# Replacements in a nanobody against a gp53-like domain

The target, a gp53-like domain-containing protein from Enterobacterales (possibly a single domain of it): MANLIRNGIKRNKIPINLGFGQSVAREGYLIWPGGLILQWGTLTGDQGNLGAGYPIAFKERAFQVFTSMNDKTAGAVDGITLYVPAANLANKTSLIALNKGKDLQGTVTASYFVIGK

The starting nanobody (VHH): AVQLQASGGGFVQPGGSLRLSCAASGFTFRPFSDNWFRQAPGKEREFVSEINLADGSTYYADSVKGRFTISRDNSKNTVYLQMNSLRAEDTATYYCAKLGAKRPPRPTQLYWGQGTQVTVSS

This is the structural model for those sequences.
Amino acid sequence: MANLIRNGIKRNKIPINLGFGQSVAREGYLIWPGGLILQWGTLTGDQGNLGAGYPIAFKERAFQVFTSMNDKTAGAVDGITLYVPAANLANKTSLIALNKGKDLQGTVTASYFVIGK
Amino acid sequence: AVQLQASGGGFVQPGGSLRLSCAASGFTFRPFSDNWFRQAPGKEREFVSEINLADGSTYYADSVKGRFTISRDNSKNTVYLQMNSLRAEDTATYYCAKLGAKRPPRPTQLYWGQGTQVTVSS
Repeated sequence: MANLIRNGIKRNKIPINLGFGQSVAREGYLIWPGGLILQWGTLTGDQGNLGAGYPIAFKERAFQVFTSMNDKTAGAVDGITLYVPAANLANKTSLIALNKGKDLQGTVTASYFVIGK
Repeated sequence: AVQLQASGGGFVQPGGSLRLSCAASGFTFRPFSDNWFRQAPGKEREFVSEINLADGSTYYADSVKGRFTISRDNSKNTVYLQMNSLRAEDTATYYCAKLGAKRPPRPTQLYWGQGTQVTVSS
């Protein structure tokens, strides 16, 4: 890795190309060496059933998913509880979350953060 | 408004087969994926199957893998679920869902429709 530059160039500011893929934005991803992929974005749906397409496909699957309800829709859907079906973690391209709360009203949004490879 | 209607349900003996279909109305856009879910009385909704429309990849819950097949006819904008080797535990209301966007600038979201009853009993 660091041996890419041999001819006297100082190394403290050298860009490292480790094969990292990334798109760093409100919805985005980061690929680490060894295949770990971090992805984040927004889940959206009507009546509390939510979905999103990942920014990129996982090579294998999602391992862990974290969600947080976005406040701007709270008045329409109180008591939201998000459930990600276990089989959907094997889906390389998309995330589905079901609202198991009491009220299934209106459009709901949530943020997700997912780790997989 | 987008409307999704699953059909093709019915009564069938264990070991039998049914083919469900899902028709959409009000769509003006291509979905990202088509999905099947089911819910038996007193149980939580559960994922059954998904087809990715970009590459055709399919995904199945472990409980149905090898027995159910999801497919799609793009010319009819219709998704199907072929259910073989049906068991009593497959008894449920089956729903189709679409992950997609209706019209720019609307966001990608999951749209969910009315279901069709499948009853497997001897």

Numbering is sequential along each chain and follows no antibody scheme. The site spans several target strands, their neighbouring loops and a short helix. The binder's CDR3 lies against target T44, G45, N49 to A52 and I96, while its CDR2 meets target A90, N91, T93 and S94. The framework contributes too: binder F37 rests on target I96, F47 covers target P85 and A87, E44 forms a salt bridge with target K100, and R45 and W112 contact target N49.

All structures and binding outcomes here are computational estimates, and none has been measured. Each mutant is compared with the parent sequence, meaning the best design up to that point.

## T108→A

Binder T108, in CDR3, only grazes target T44 and G51. The predicted effect of alanine on affinity is detrimental. The mutant cannot be placed reliably on the target, and such light original contacts do not explain the loss.

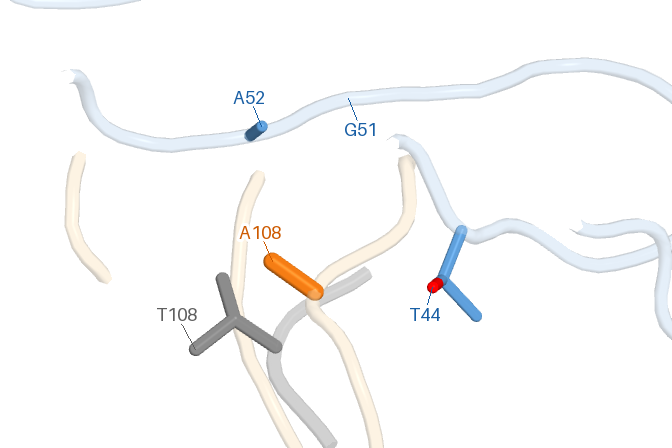
T108→A laid onto the parent's pose, with the old side chain gray, the new one orange, and target T44, G51 and A52 blue. Throughout, dashed lines are the polar contacts of just the one model drawn; a bond that most other predictions lack is treated as absent in the text.

## L110→K

Binder L110 forms a backbone hydrogen bond with target T44 and packs against target N49, L50 and I96. Once it becomes lysine, the binder is expected to grip more loosely than the parent sequence does. No dependable pose emerges, but a charge probably suits this largely nonpolar patch poorly.

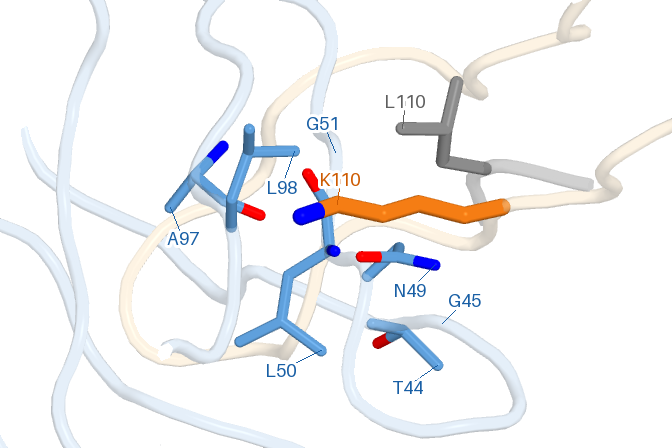
L110→K laid onto the parent's pose, near target T44, N49 and L50.

## L99→G + L110→V

In CDR3, L99 covers target G51 and A52, while L110 lies on target N49, L50 and I96. Under these replacements, predicted affinity goes down. The binding geometry is uncertain. Both remove nonpolar surface, so either could be responsible.

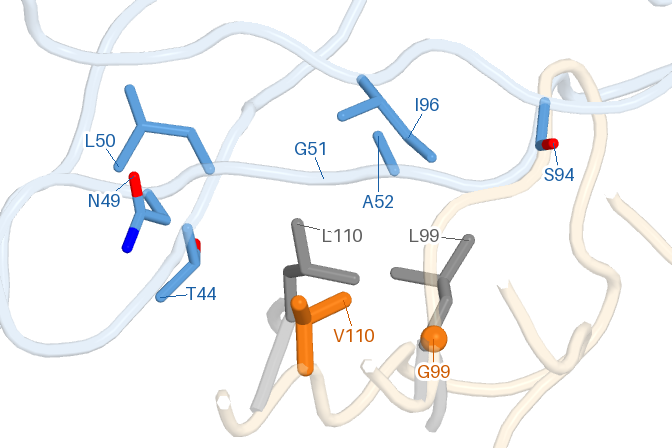
L99→G + L110→V laid onto the parent's pose, near target N49 to A52 and I96.

## T108→S + Q109→R

Binder T108 brushes target T44 and G51, and Q109 rests on target T44 and G45. The computed effect of this pair on affinity is beneficial, and the mutant becomes the parent sequence.

R109 stays against target T44, adding a salt bridge to target D46 and a hydrogen bond to target T107. S108 makes only light contact, while binder F32 now meets target S94. Arginine's polar contacts are a plausible source of the gain, although the two replacements are not separated.

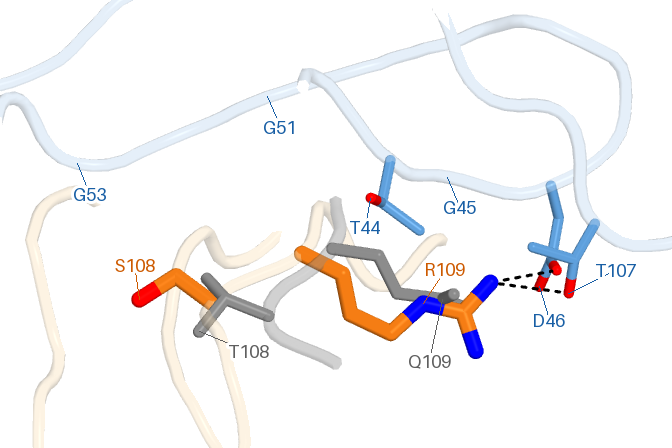
T108→S + Q109→R with target T44, D46, G53 and T107.

## Y59→M + L110→S

Binder Y59, in CDR2, lies across target A87, A90 and N91, and L110 contacts target N49, L50 and I96. Once both are replaced, the modelled grip is far looser than the parent's. No reliable pose is found. Losing an aromatic ring and a leucine may strip packing from two separate patches.

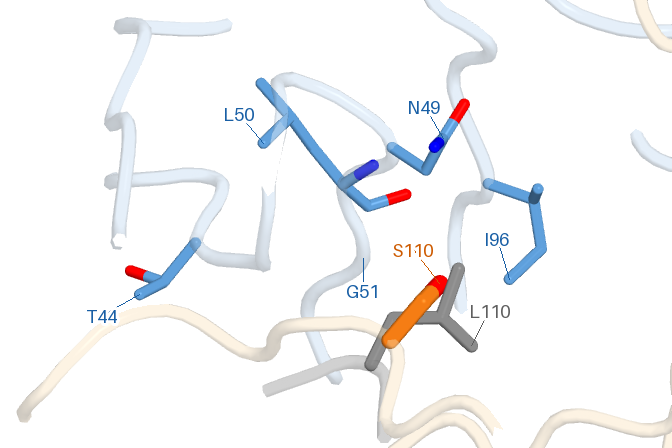
L110→S laid onto the parent's pose, near target N49, L50 and I96.

## R109→Y

Binder R109 touches target T44, pairs with target D46 and hydrogen-bonds to target T107. Under R109→Y, predicted affinity goes up. The parent sequence now carries S108 and Y109.

Tyrosine lies along target T44, G45 and D46 and hydrogen-bonds to target D46 and T107. Elsewhere, binder E50 gains packing against target N91. The salt bridge thus appears dispensable. A flat ring probably fits well over the strand at glycine, where no side chain intervenes, while still reaching polar partners.

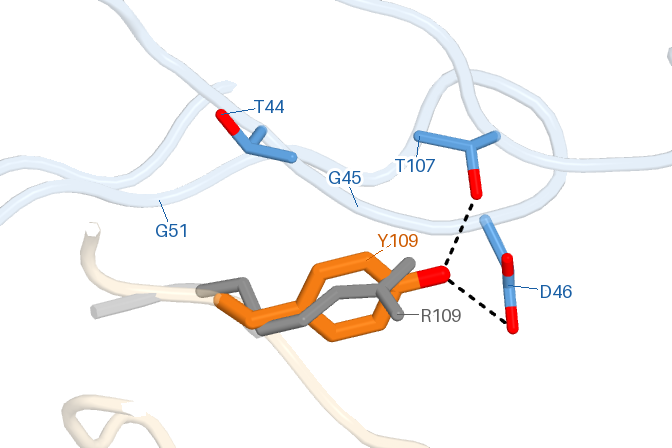
R109→Y with target T44, G45, D46 and T107.

## L99→S + S108→F

Binder L99 covers target G51 and A52. In the current parent, S108 also touches target A52 and hydrogen-bonds to the backbone of target G53. The predicted effect on affinity is strongly detrimental. The mutant has no trustworthy pose. Serine may cover too little at position 99, and phenylalanine, which lacks a hydroxyl, may crowd position 108.

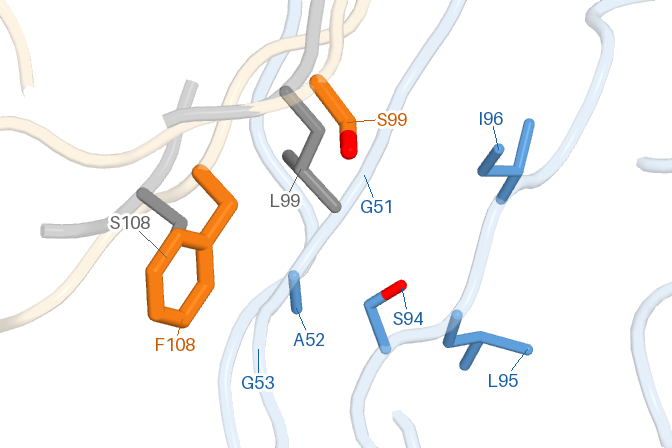
L99→S + S108→F with target G51, A52 and G53.

## F32→L + N52→E

Binder F32, in CDR1, rests on target G53 and S94, while N52, in CDR2, hydrogen-bonds to target N91 and T93. Once these replacements are made, the binder is expected to grip about as tightly as the parent sequence, which is retained.

L32 only skims target G53. E52, however, packs against target N91 and T93 and hydrogen-bonds to target K92 and T93, and binder D55 gains a salt bridge to target K92. Gains in one loop may offset losses in the other.

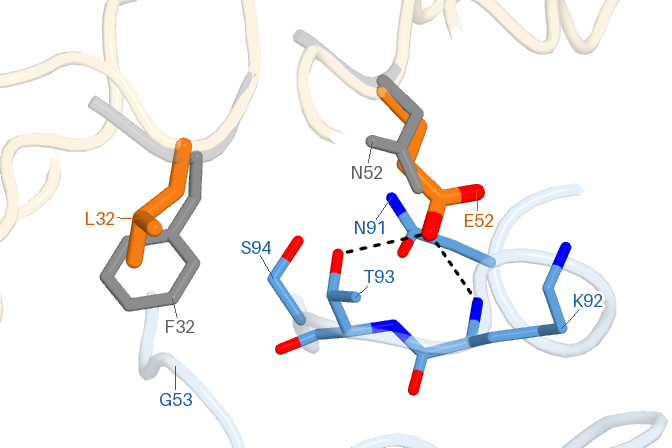
F32→L + N52→E with target G53 and N91 to S94.

## N52→H + Y109→H

Binder N52 hydrogen-bonds to target N91 and T93, and Y109 to target D46 and T107. With histidine at both positions, computed affinity falls sharply.

H52 keeps both hydrogen bonds, and H109 bonds to target T44 and D46. Packing against target N91 and A87 thins, however, and binder R45 loses its backbone bond to target K100. These shifts suggest a poorer overall fit but do not fully explain so large a drop.

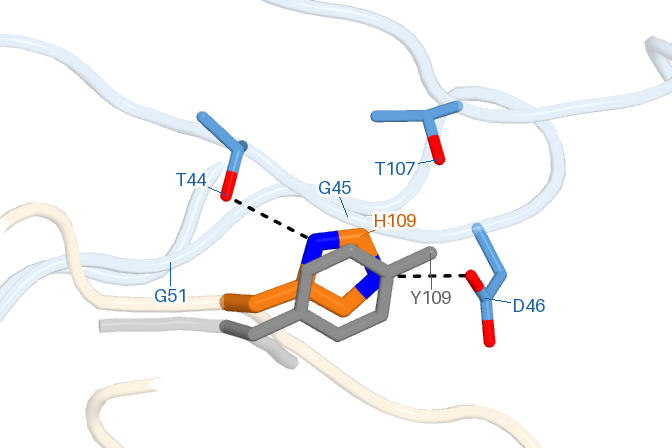
Y109→H with target T44, G45, D46 and T107.

## Y59→N

Binder Y59 spans target A87, A90 and N91. The expected effect of asparagine on affinity is detrimental. N59 reaches only target A87, and binder N52 stops packing against target N91. This single replacement suggests that a broad side chain is needed to cover the end of the helix.

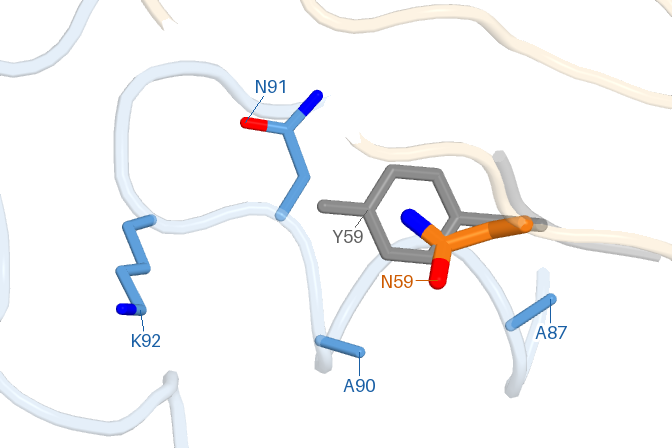
Y59→N with target A87, A90 and N91.

## L99→W

Binder L99 sits against target G51 and A52. Once it becomes tryptophan, the binder is predicted to grip far more loosely than the parent does. No convincing pose results. These small target residues probably allow a close approach that leaves too little room for an indole ring.

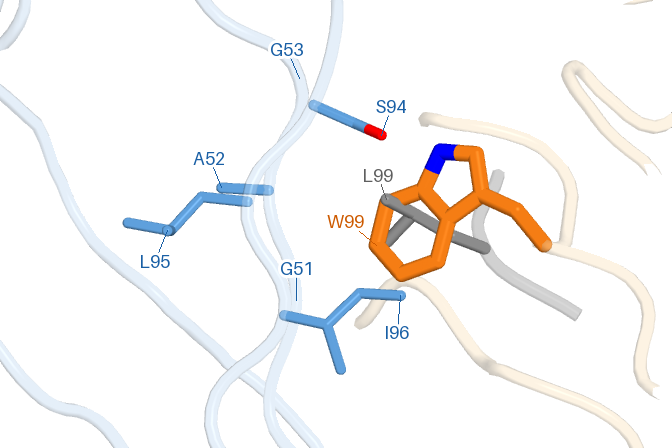
L99→W with target G51, A52 and I96.

## S33→D + L99→S

Binder S33, in CDR1, lightly touches target N91 and S94, and L99 covers target G51 and A52. Under this pair, modelled affinity drops steeply. The mutant's placement is unresolved. Lost leucine packing is a likely contributor, but a new charge at the interface could also be costly.

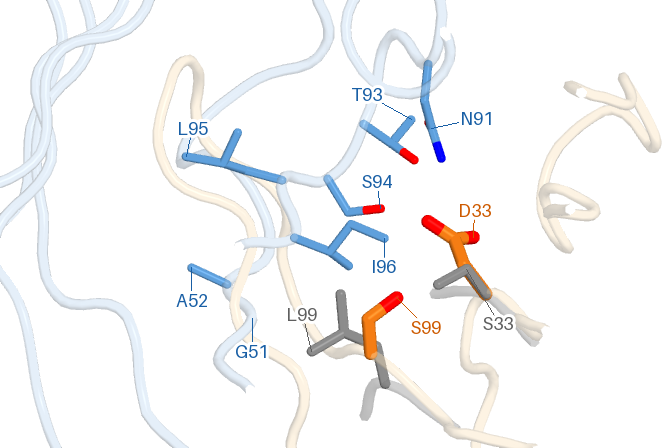
S33→D + L99→S laid onto the parent's pose, near target G51, A52, N91 and S94.

## F32→Y + N52→V

Binder F32 contacts target G53 and S94, and N52 bonds to target N91 and T93. The predicted effect on affinity is detrimental.

Y32 keeps only target G53, and V52 scarcely reaches its neighbours. Binder R45 also loses a hydrogen bond to target N49 and a salt bridge to target D103. Valine's side chain cannot hydrogen-bond, which offers one explanation, though tyrosine may share the cost.

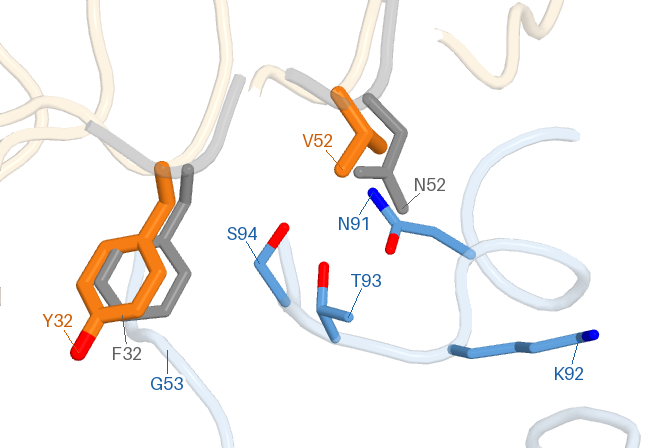
F32→Y + N52→V with target G53, N91, T93 and S94.

## F32→N + Y59→V

Binder F32 lies on target G53 and S94, and Y59 on target A87, A90 and N91. Once both rings are replaced, the expected grip is much looser than the parent's.

N32 merely brushes target T93 and S94, V59 misses target A90, and binder E50 loses its hydrogen bond to target N88. The smaller side chains probably leave both surfaces poorly covered.

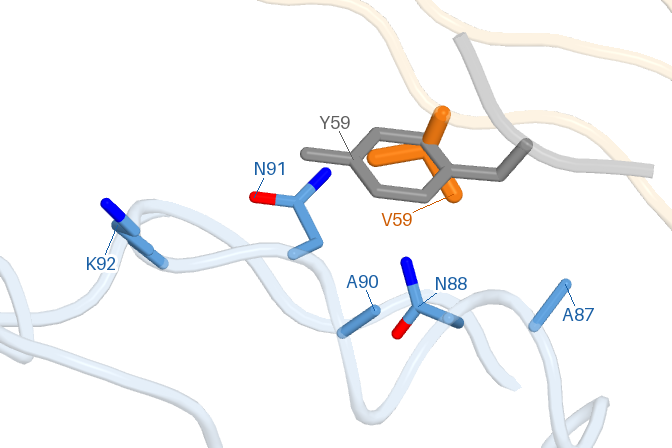
Y59→V with target A87, N88, A90 and N91.

## Y59→R + Y109→R

Binder Y59 covers target A87, A90 and N91, while Y109 lies along target T44 to D46. With two arginines, predicted affinity goes down sharply, and no pose can be assigned with confidence. R109 is already known to rank below Y109, but it gave a defined pose earlier, so R59 probably adds a penalty at the helix alanines.

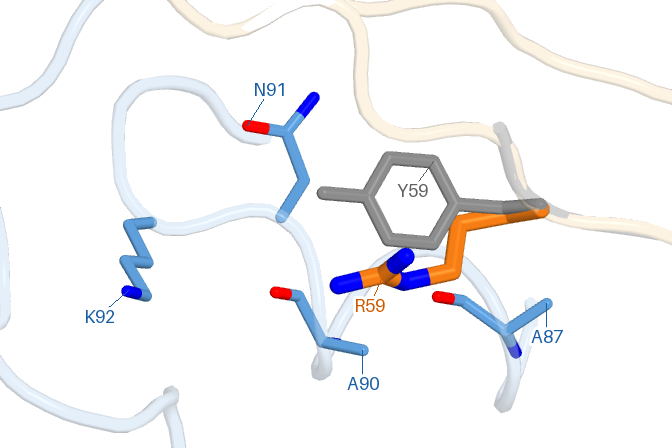
Y59→R laid onto the parent's pose, near target A87, A90 and N91.

## L110→M

Binder L110 pairs its backbone with target T44 and, in this parent, packs against target N49 and L50. Essentially no effect on affinity is expected from methionine, and the parent keeps leucine.

M110 preserves these contacts, adds a backbone bond to target D46 and reaches target G51 and I96. Binder R45 trades its salt bridge with target D103 for a bond to the backbone of target Q47. A similar nonpolar chain seems acceptable, though extra contacts need not bring an advantage.

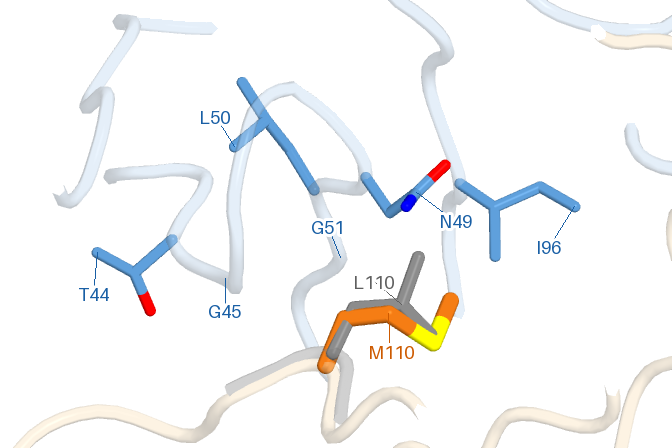
L110→M with target T44, N49, L50, G51 and I96.

## Y109→N

Binder Y109 covers target T44 to D46 and hydrogen-bonds to target D46 and T107. Once it becomes asparagine, the computed grip is far looser than the parent's. The pose is unreliable. Asparagine is probably too short to cover the strand and reach the same partners.

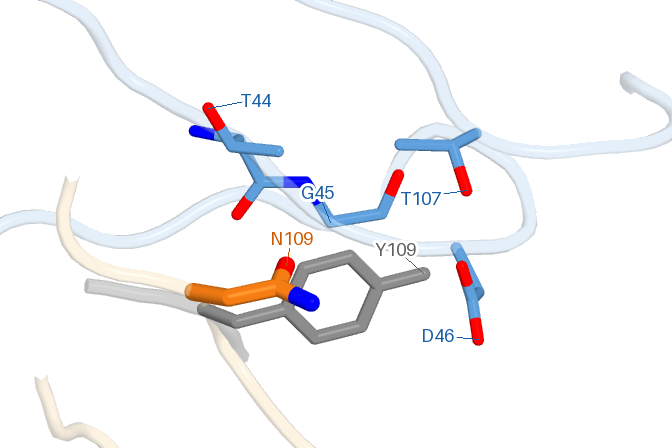
Y109→N with target T44, G45, D46 and T107.

## S33→R + Y59→F

Binder S33 grazes target N91 and S94, and Y59 rests on target A87, A90 and N91. Under these replacements, predicted affinity goes down.

R33 still makes only glancing contact, and F59 loses target A87. Framework contacts rearrange, and binder F32 leaves target S94. The tyrosine hydroxyl may matter, or arginine's bulk may disturb the fit; this pair cannot distinguish the two.

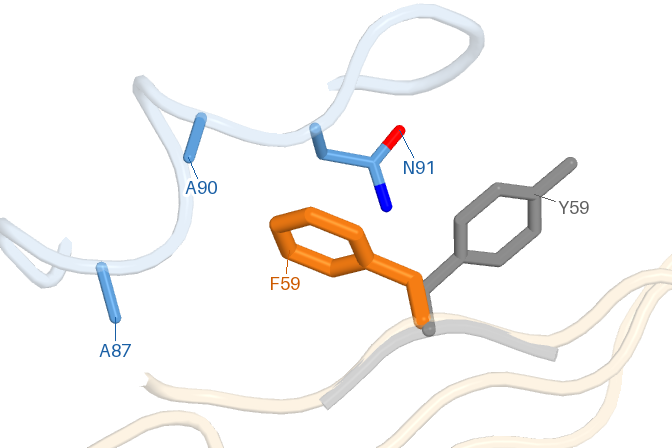
Y59→F with the parent laid onto the mutant's pose, near target A87, A90 and N91.

## E50→Y + L110→Q

Binder E50, in CDR2, hydrogen-bonds to target N88 and N91, while L110 contacts target T44, N49 and L50. The modelled effect on affinity is severely detrimental.

The binder shifts position. Y50 lands on target I96, and Q110 meets target D46 and N49 without the backbone bond to target T44. Binder F37 leaves target I96 and L98. Either replacement could plausibly dislodge the original arrangement.

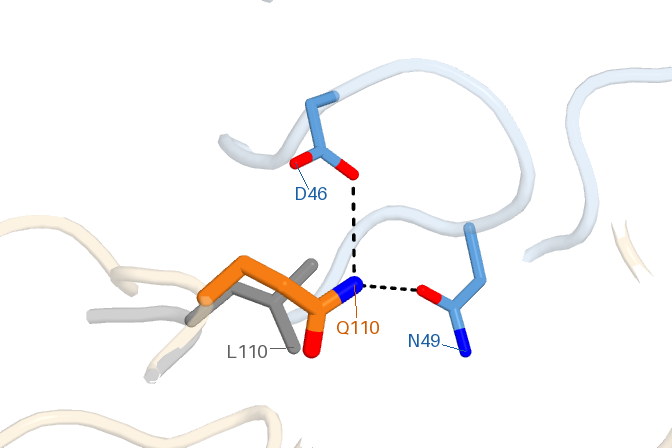
L110→Q with the parent laid onto the mutant's pose, near target D46 and N49.

## The design with T108→S + Q109→Y

The best design in the series carries these two replacements. Its predicted binding is far better than that of the start, and its interface is modelled with moderate confidence.

Its sequence: AVQLQASGGGFVQPGGSLRLSCAASGFTFRPFSDNWFRQAPGKEREFVSEINLADGSTYYADSVKGRFTISRDNSKNTVYLQMNSLRAEDTATYYCAKLGAKRPPRPSYLYWGQGTQVTVSS

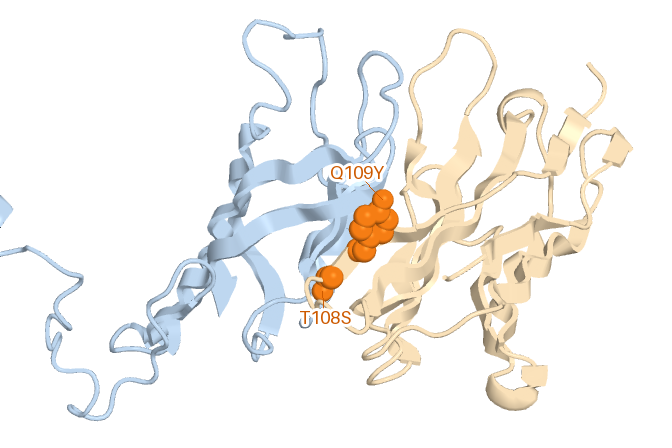
The whole final complex, with the target pale blue, the binder pale orange, and the replaced side chains S108 and Y109 as orange spheres.

## What the target wants from a binder

In CDR3, the predictions favor tyrosine at 109, lying along target T44 to D46 and hydrogen-bonding to target D46 and T107. Beside it they favor a small hydroxyl-bearing residue at 108, although serine's own contribution is not isolated. Position 110 suits leucine or methionine against target N49 and L50, and position 99 suits leucine over target G51 and A52.

Around the target helix, they favor tyrosine at binder position 59. Paired replacements suggest, less firmly, keeping phenylalanine at 32, glutamate at 50 and a hydrogen-bonding residue such as asparagine at 52. Framework residues F37, E44, R45, F47 and W112 complete the modelled interface but are not varied.

The predictions argue against lysine at 110, tryptophan at 99, alanine at 108 and asparagine at 59 or 109. Combinations that shrink binder L99 or make L110 polar also fare poorly. Overall, they favor nonpolar side chains sized to the target's strands, with hydrogen bonds placed alongside them.